Client: What is the starting design, and how does it sit on the target?

Consultant: The target is MarR, a DNA-binding transcriptional repressor from Spirochaetota, possibly just one domain of it: MRKIERETGILIAGETACCSVTVAQCHLLMEMEMRGPSSLQDIADALSLDKSTLSRTVDSLVQAGLIERVPDKDNRRKVSLSLTGAGKEKCTFINTLCNGQYEDIFSFIPEDKLPVVMEGISILATAMVQKRKEGGAPCCSR

The starting design is a three-helix minibinder of 80 residues: SIRRVHYFNRLGYALLRFLLRRRRRARGADEDEDEEALERVRRELFRALVRADRDGDDVAALLRVMYEHVRSALRRLLSR

Predicted starting complex, target first:
């Protein structure tokens, strides 16, 4: 498991560097791509980030021309965020790069073994979650 | 967490595209992929993963949803 975690982290870091975005910027772009136009608060909640941290990432993407900020006329305390055309193109490029990396990985696995690998990971993850629950967290957070 | 949802969405979508392309090549088909249909599947998968994540922070559940969605979508797209 530790080796898989390390290799996944290397893969993600390489992908974001090639796309000229930080990991934080990438997560924000991907969230907006899937949700569509969204308020700052909705995105902060989805990413479990405070608004001040998210606002800095938003500012950088606005400056890069990848997202645009539109005030909500019905609620002046809300900011509506939307991908620009360049933002959508950046998302397409990121997705294509990531898909290519996973496709290369899949090509190293015999096709008849792919379902076995996926099922094996699922079974292991279930066992790990069950172990954590038996260890008893002190409260509902963490 | 939503980050896990995004990772499994990307993984499942890449798996779908890989298997679809490989199965069509094995059939000798040289067809352009229906990008609108693939985009619909990607969004459907995302919504299913969000639902599974809200019902419990369980990696196994997310993997099952992903794999079942990929299998279902693969059958639909190959029958077109």

Binder helix 1 runs from the target's H27 and M30 across its aromatic Y102 and F106, with salt bridges to E103 and E111. Helix 2 meets target E33 and M34, and helix 3 lies along the stretch from P115 to A125. Every structure and outcome here is a computed prediction, untested by experiment.

Client: What does the mutation F46->W do in binder helix 2?

Consultant: It scores level with the starting design and is not kept. Either ring rests on target M34, so the larger one finds no new partner. Elsewhere, binder L15 and Y67 reach target M118, while contacts with M34, S107 and E111 drop away.

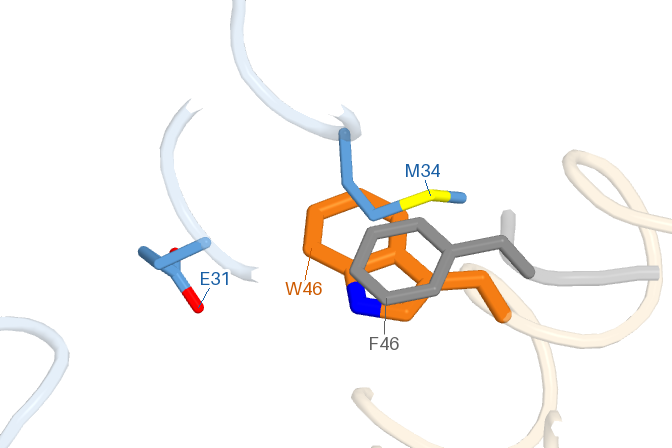
F46->W beside target E31 and M34, with the old side chain gray, the new one orange and target residues blue. Throughout, dashed lines are the polar contacts of just the one model drawn; the text counts only contacts that most of the models share.

Client: What about H6->Y and L11->Y in helix 1, with R42->M in helix 2?

Consultant: That candidate scores below the starting design and cannot be placed reliably on the target. Binder H6 had a hydrogen bond to target E31, L11 lay against Y102 and F106, and R42 paired with E33. Methionine cannot keep that salt bridge, and the tyrosines may crowd the interface, but their effects cannot be separated.

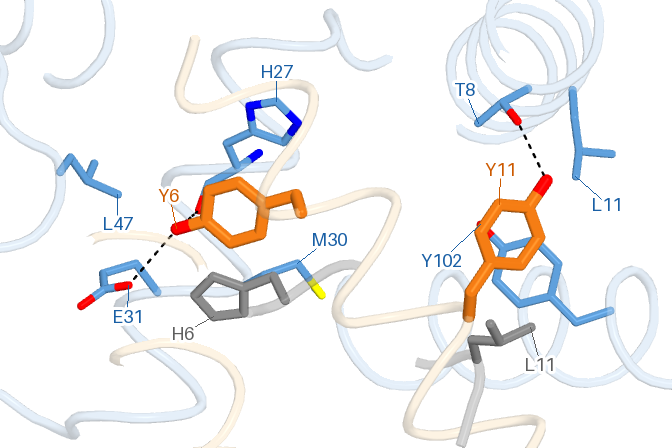
H6->Y and L11->Y near target H27, M30, E31 and Y102.

Client: And A14->H, midway along helix 1?

Consultant: It falls below the starting design, with no dependable pose. The binder's alanine fits against target N99 and Y102. I infer that the helix passes too close there to accommodate a ring.

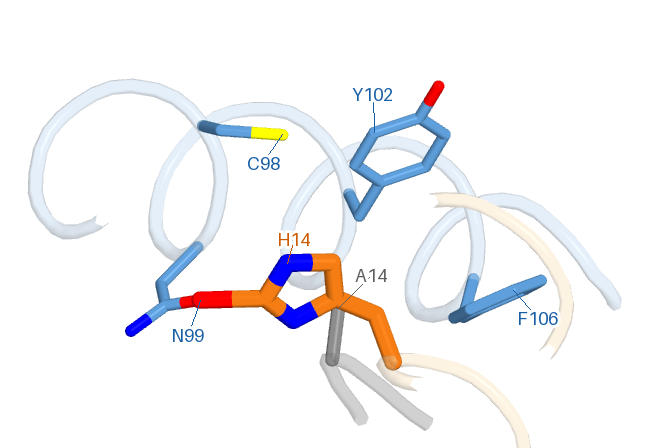
A14->H with target C98, N99, Y102 and F106.

Client: Suppose F46->W is paired with L11->I in helix 1?

Consultant: The pair scores above the starting design and becomes the current lead. Binder I11 keeps target Y102 but lets go of F106, while W46 stays on M34. Binder D58 gains a salt bridge to target R132, and R23 loses one to E111. Since F46->W alone changed little, isoleucine probably matters, at least alongside tryptophan. Its branching near the backbone may seat the helix differently.

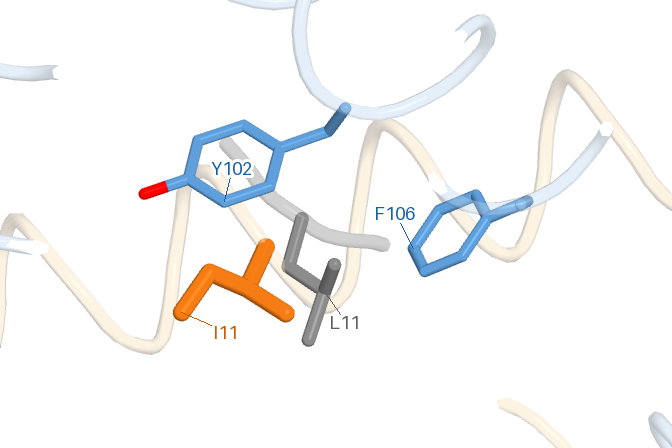
L11->I next to target Y102 and F106.

Client: How do R10->I and I11->T in helix 1 fare with R43->H in helix 2?

Consultant: They score below the current lead, and the placement is uncertain. Binder R10 had a hydrogen bond to target N95 and lay along C98 and Y102; I11 touched Y102, and R43 touched M34. Isoleucine cannot make that hydrogen bond, and threonine offers an aromatic neighbour less nonpolar surface. Any of the mutations could be responsible.

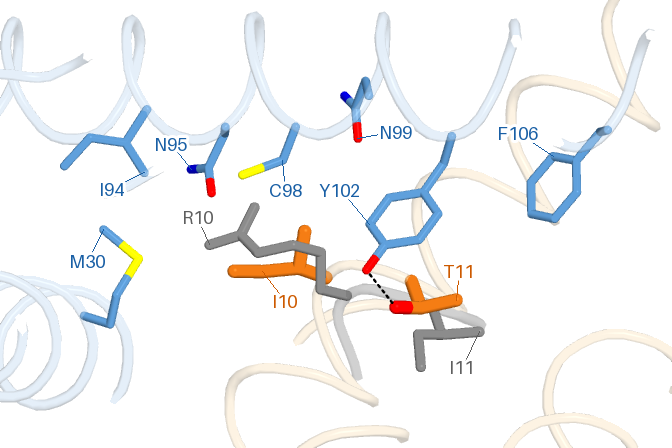
R10->I and I11->T among target N95, C98, Y102 and F106.

Client: What if R10->W is made alone?

Consultant: This candidate scores above the current lead and replaces it. Tryptophan preserves arginine's hydrogen bond to target N95 and its packing on C98 and Y102, then adds target I12, C26 and M30. The likely advantage is that its broad ring fills a mostly nonpolar hollow while still offering a hydrogen bond donor.

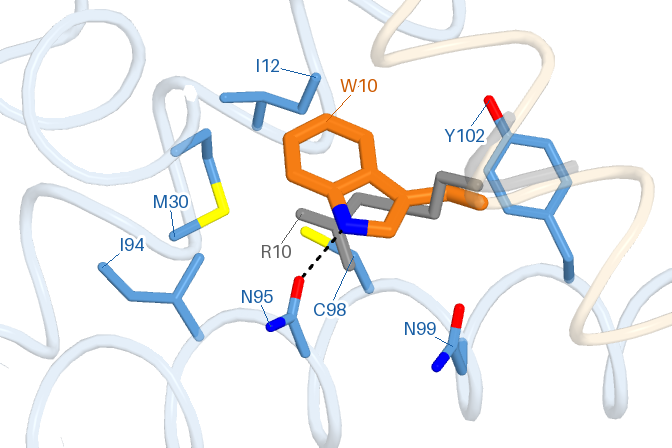
R10->W surrounded by target I12, M30, N95, C98 and Y102.

Client: What comes of I2->T in the opening loop and G56->E at the end of helix 2?

Consultant: Together they score above the current lead, and both carry forward. Binder I2 leaned on target L47; T2 instead forms hydrogen bonds to E31 and the backbone of A46. Where glycine had no stable contact, E56 grazes target V129 and R132. Binder Y7 also gains a hydrogen bond to target H27. The polar contacts may steady the binder's tip, though neither mutation is isolated.

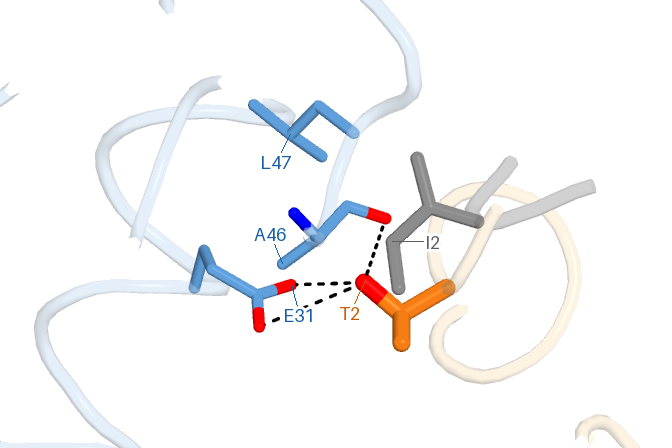
I2->T near target E31, A46 and L47.

Client: And R3->V, Y7->R and L19->Q, all in helix 1?

Consultant: These come out above the current lead and are adopted. Binder V3 retains arginine's packing on target H27 but loses its hydrogen bond to the L47 backbone. R7 keeps target I12 and trades tyrosine's H27 contacts for a salt bridge to E15. Q19, like leucine, only brushes target L114, and now P115 too. Binder W10 also reaches E15. The new charge pair is a plausible contributor, but the gain belongs to the set.

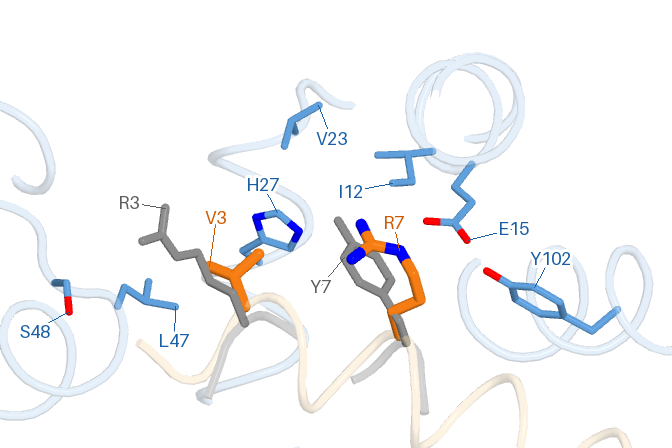
Y7->R and R3->V with target I12, E15, H27 and L47.

Client: What happens with R7->H and A14->R in helix 1, plus R42->Y in helix 2?

Consultant: The candidate scores far below the current lead, without a trustworthy pose. It removes the arginines that paired with target E15 and E33, and puts a long side chain where binder A14 met target N99. Crowding would agree with the histidine result at position 14, although the lost charges could matter as much.

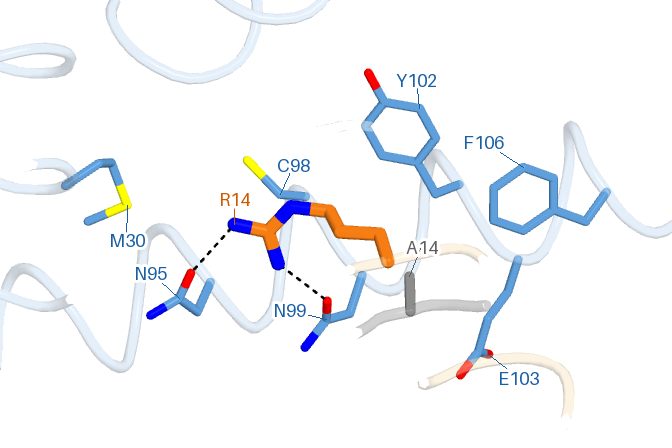
A14->R facing target C98, N99, Y102 and E103.

Client: How about T2->K in the loop, R21->I in helix 1 and R64->D in helix 3?

Consultant: Far below the current lead is where these score, with no settled placement. Binder T2 had hydrogen bonds to target E31 and A46, R21 a salt bridge to E103, and R64 a contact with T126. Isoleucine cannot pair with a charge, and lysine may be too long to mimic threonine, but the cause remains unresolved.

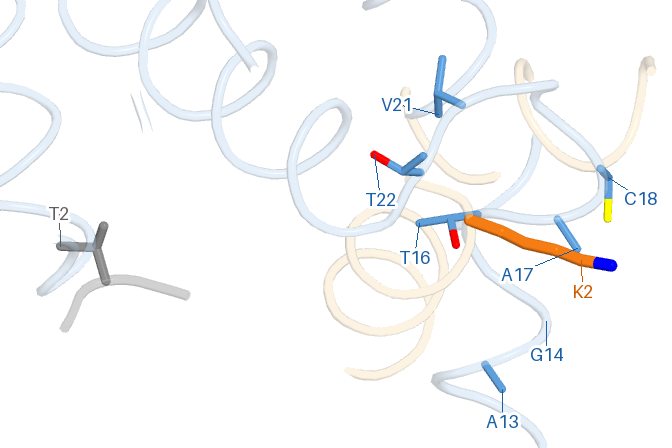
T2->K, with the variant laid onto the earlier design's pose, near target A13, G14, T16 and A17.

Client: What does Y67->M do in helix 3?

Consultant: It scores about even with the current lead, which stays. Binder Y67 covers target M118, E119 and S122, whereas methionine touches only M118. Binder D58, A60 and L63 gain packing, while D58's salt bridge to target R132 and R64's contact with T126 disappear. These shifts may offset each other, and a ring seems unnecessary here.

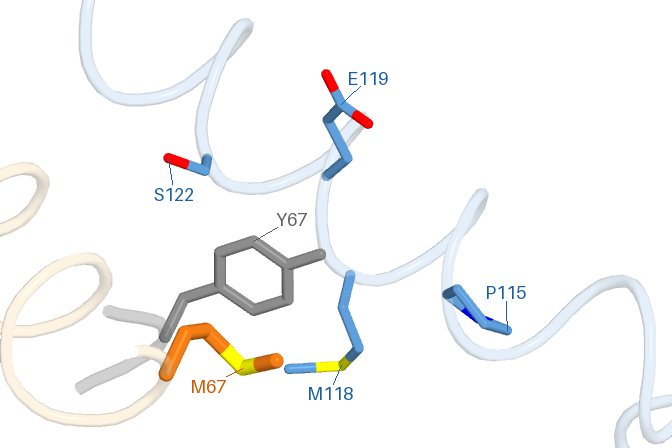
Y67->M beside target P115, M118, E119 and S122.

Client: And I11->L and Y13->Q in helix 1, with R64->I in helix 3?

Consultant: That combination scores far below the current lead and has no reliable pose. Binder I11 had rested on target Y102, Y13 had skimmed N99, and R64 had met T126. Restoring leucine may undo the earlier gain, but leucine did allow a pose in the starting design, so these contacts leave the size of the drop unexplained.

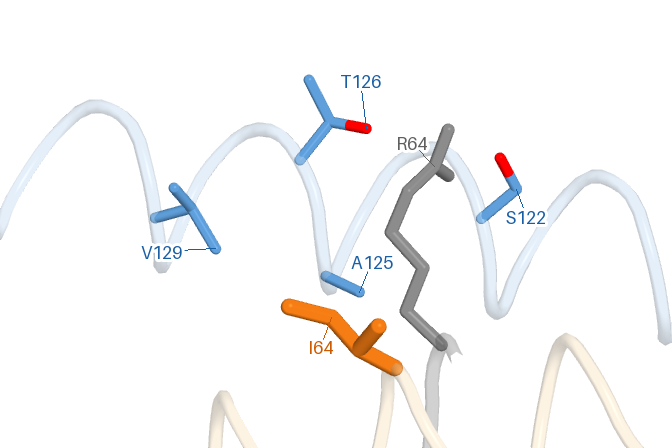
R64->I near target S122, A125, T126 and V129.

Client: What about F18->T in helix 1 with R64->E?

Consultant: The score is essentially unchanged, so neither is kept. Binder F18 spans target E103, F106, S107 and L114; threonine retains only F106. E64 just grazes target S122 and T126. Meanwhile binder A14 gains target Y102 and E103, and W10 gains I94. A smaller residue at 18 may let the helix settle closer, compensating for the lost ring.

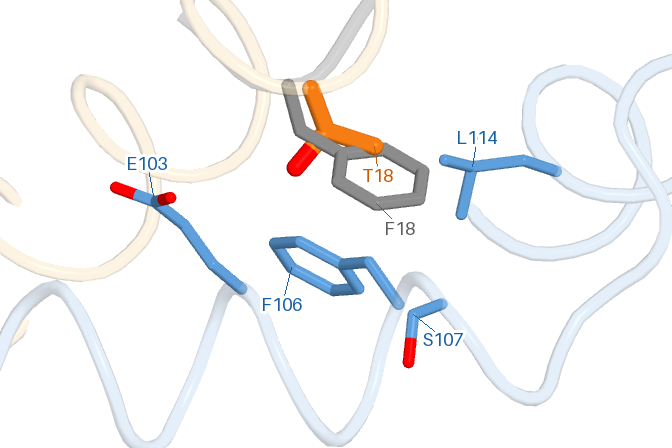
F18->T with target E103, F106, S107 and L114.

Client: Does R64->E behave differently alone?

Consultant: It also scores on a par with the current lead and is set aside. Glutamate loses arginine's contact with target T126 and finds no lasting partner, and binder W10 slips off target E15. Position 64 apparently tolerates charge reversal, which suggests that F18->T was roughly neutral too.

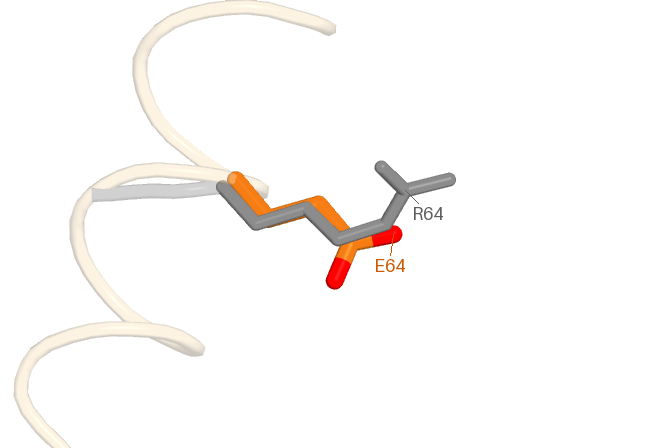
R64->E, with the old binder laid onto the new pose and no target residue close enough to draw.

Client: How do F18->M and Q19->Y in helix 1 do with W46->D in helix 2?

Consultant: They land far below the current lead. Binder M18 keeps only target F106, while Y19 packs more fully on L114 than glutamine did. W46 had covered target M34 and R35, but aspartate hardly reaches M34. Despite some new packing elsewhere, binder H6 loses its hydrogen bond to target E31 and R42 leaves M34. Since threonine at 18 tolerated the same narrowing of contacts, I suspect the charge replacing a ring beside M34, though it is not isolated.

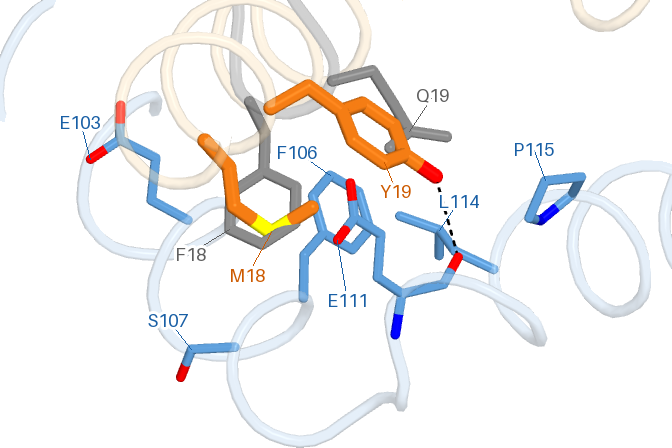
F18->M and Q19->Y near target F106, E111, L114 and P115.

Client: And F18->T and Y67->M together, with D57->G in the loop before helix 3?

Consultant: This candidate scores above the current lead and takes its place. Binder T18 again keeps only target F106, while A14 gains Y102, E103 and F106. M67 holds target M118 and S122, exchanging E119 for the nonpolar I121. A few contacts fade, including binder A60's with target A125. Neither aspartate nor glycine at 57 touches the target steadily, though glycine may let the loop relax. The other mutations looked neutral earlier, so glycine or the combination could explain the gain.

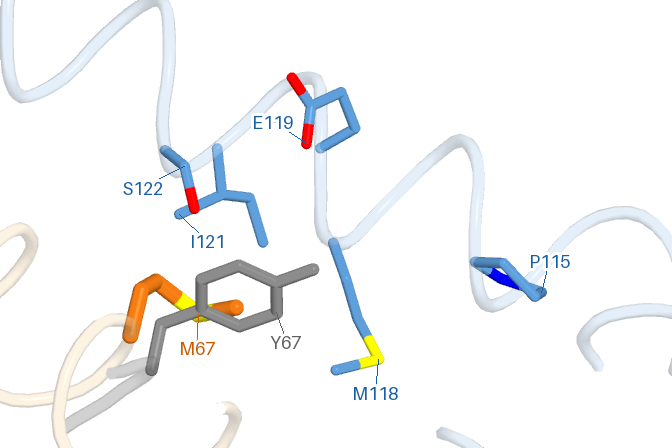
Y67->M among target M118, E119, I121 and S122.

Client: Which design is best overall?

Consultant: That last candidate, which scores far above the start and has a confidently predicted interface: STVRVHRFNWIGYALLRTQLRRRRRARGADEDEDEEALERVRRELWRALVRADRDEGDVAALLRVMMEHVRSALRRLLSR

It carries I2->T, R3->V, Y7->R, R10->W, L11->I, F18->T, L19->Q, F46->W, G56->E, D57->G and Y67->M.

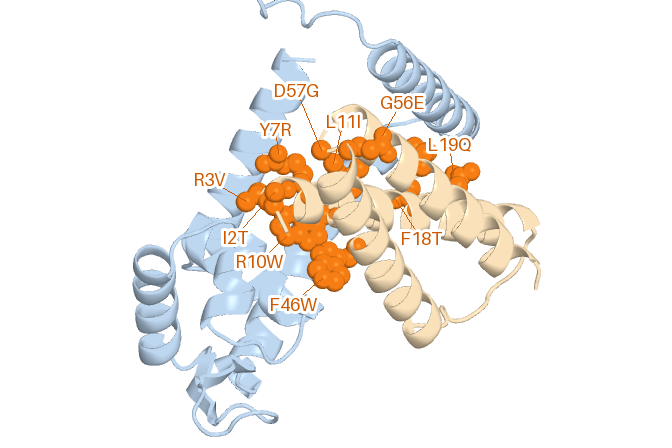
The final complex, with the target pale blue, the binder pale orange and side chains that differ from the start as orange spheres.

Client: So what does this target want from a binder?

Consultant: The predictions favor close packing of binder helix 1 against target M30, C98, Y102 and F106. That means tryptophan at binder position 10, which also hydrogen-bonds to target N95, isoleucine at 11, a small alanine at 14 and nonpolar leucine at 15. Threonine suffices at 18. An aromatic ring at 46 covers target M34, and methionine at 67 suits M118 and I121.

Around that core, they favor complementary polar groups: binder H6 and the opening loop toward target E31, arginines at 21 and 42 toward E103 and E33, and acidic residues at 56 and 58 toward R132. The clearest thing to avoid is bulk at 14. With less certainty, because those mutations came in groups, avoid aspartate at 46, tyrosine or threonine at 11, and removing the arginines at 21 and 42.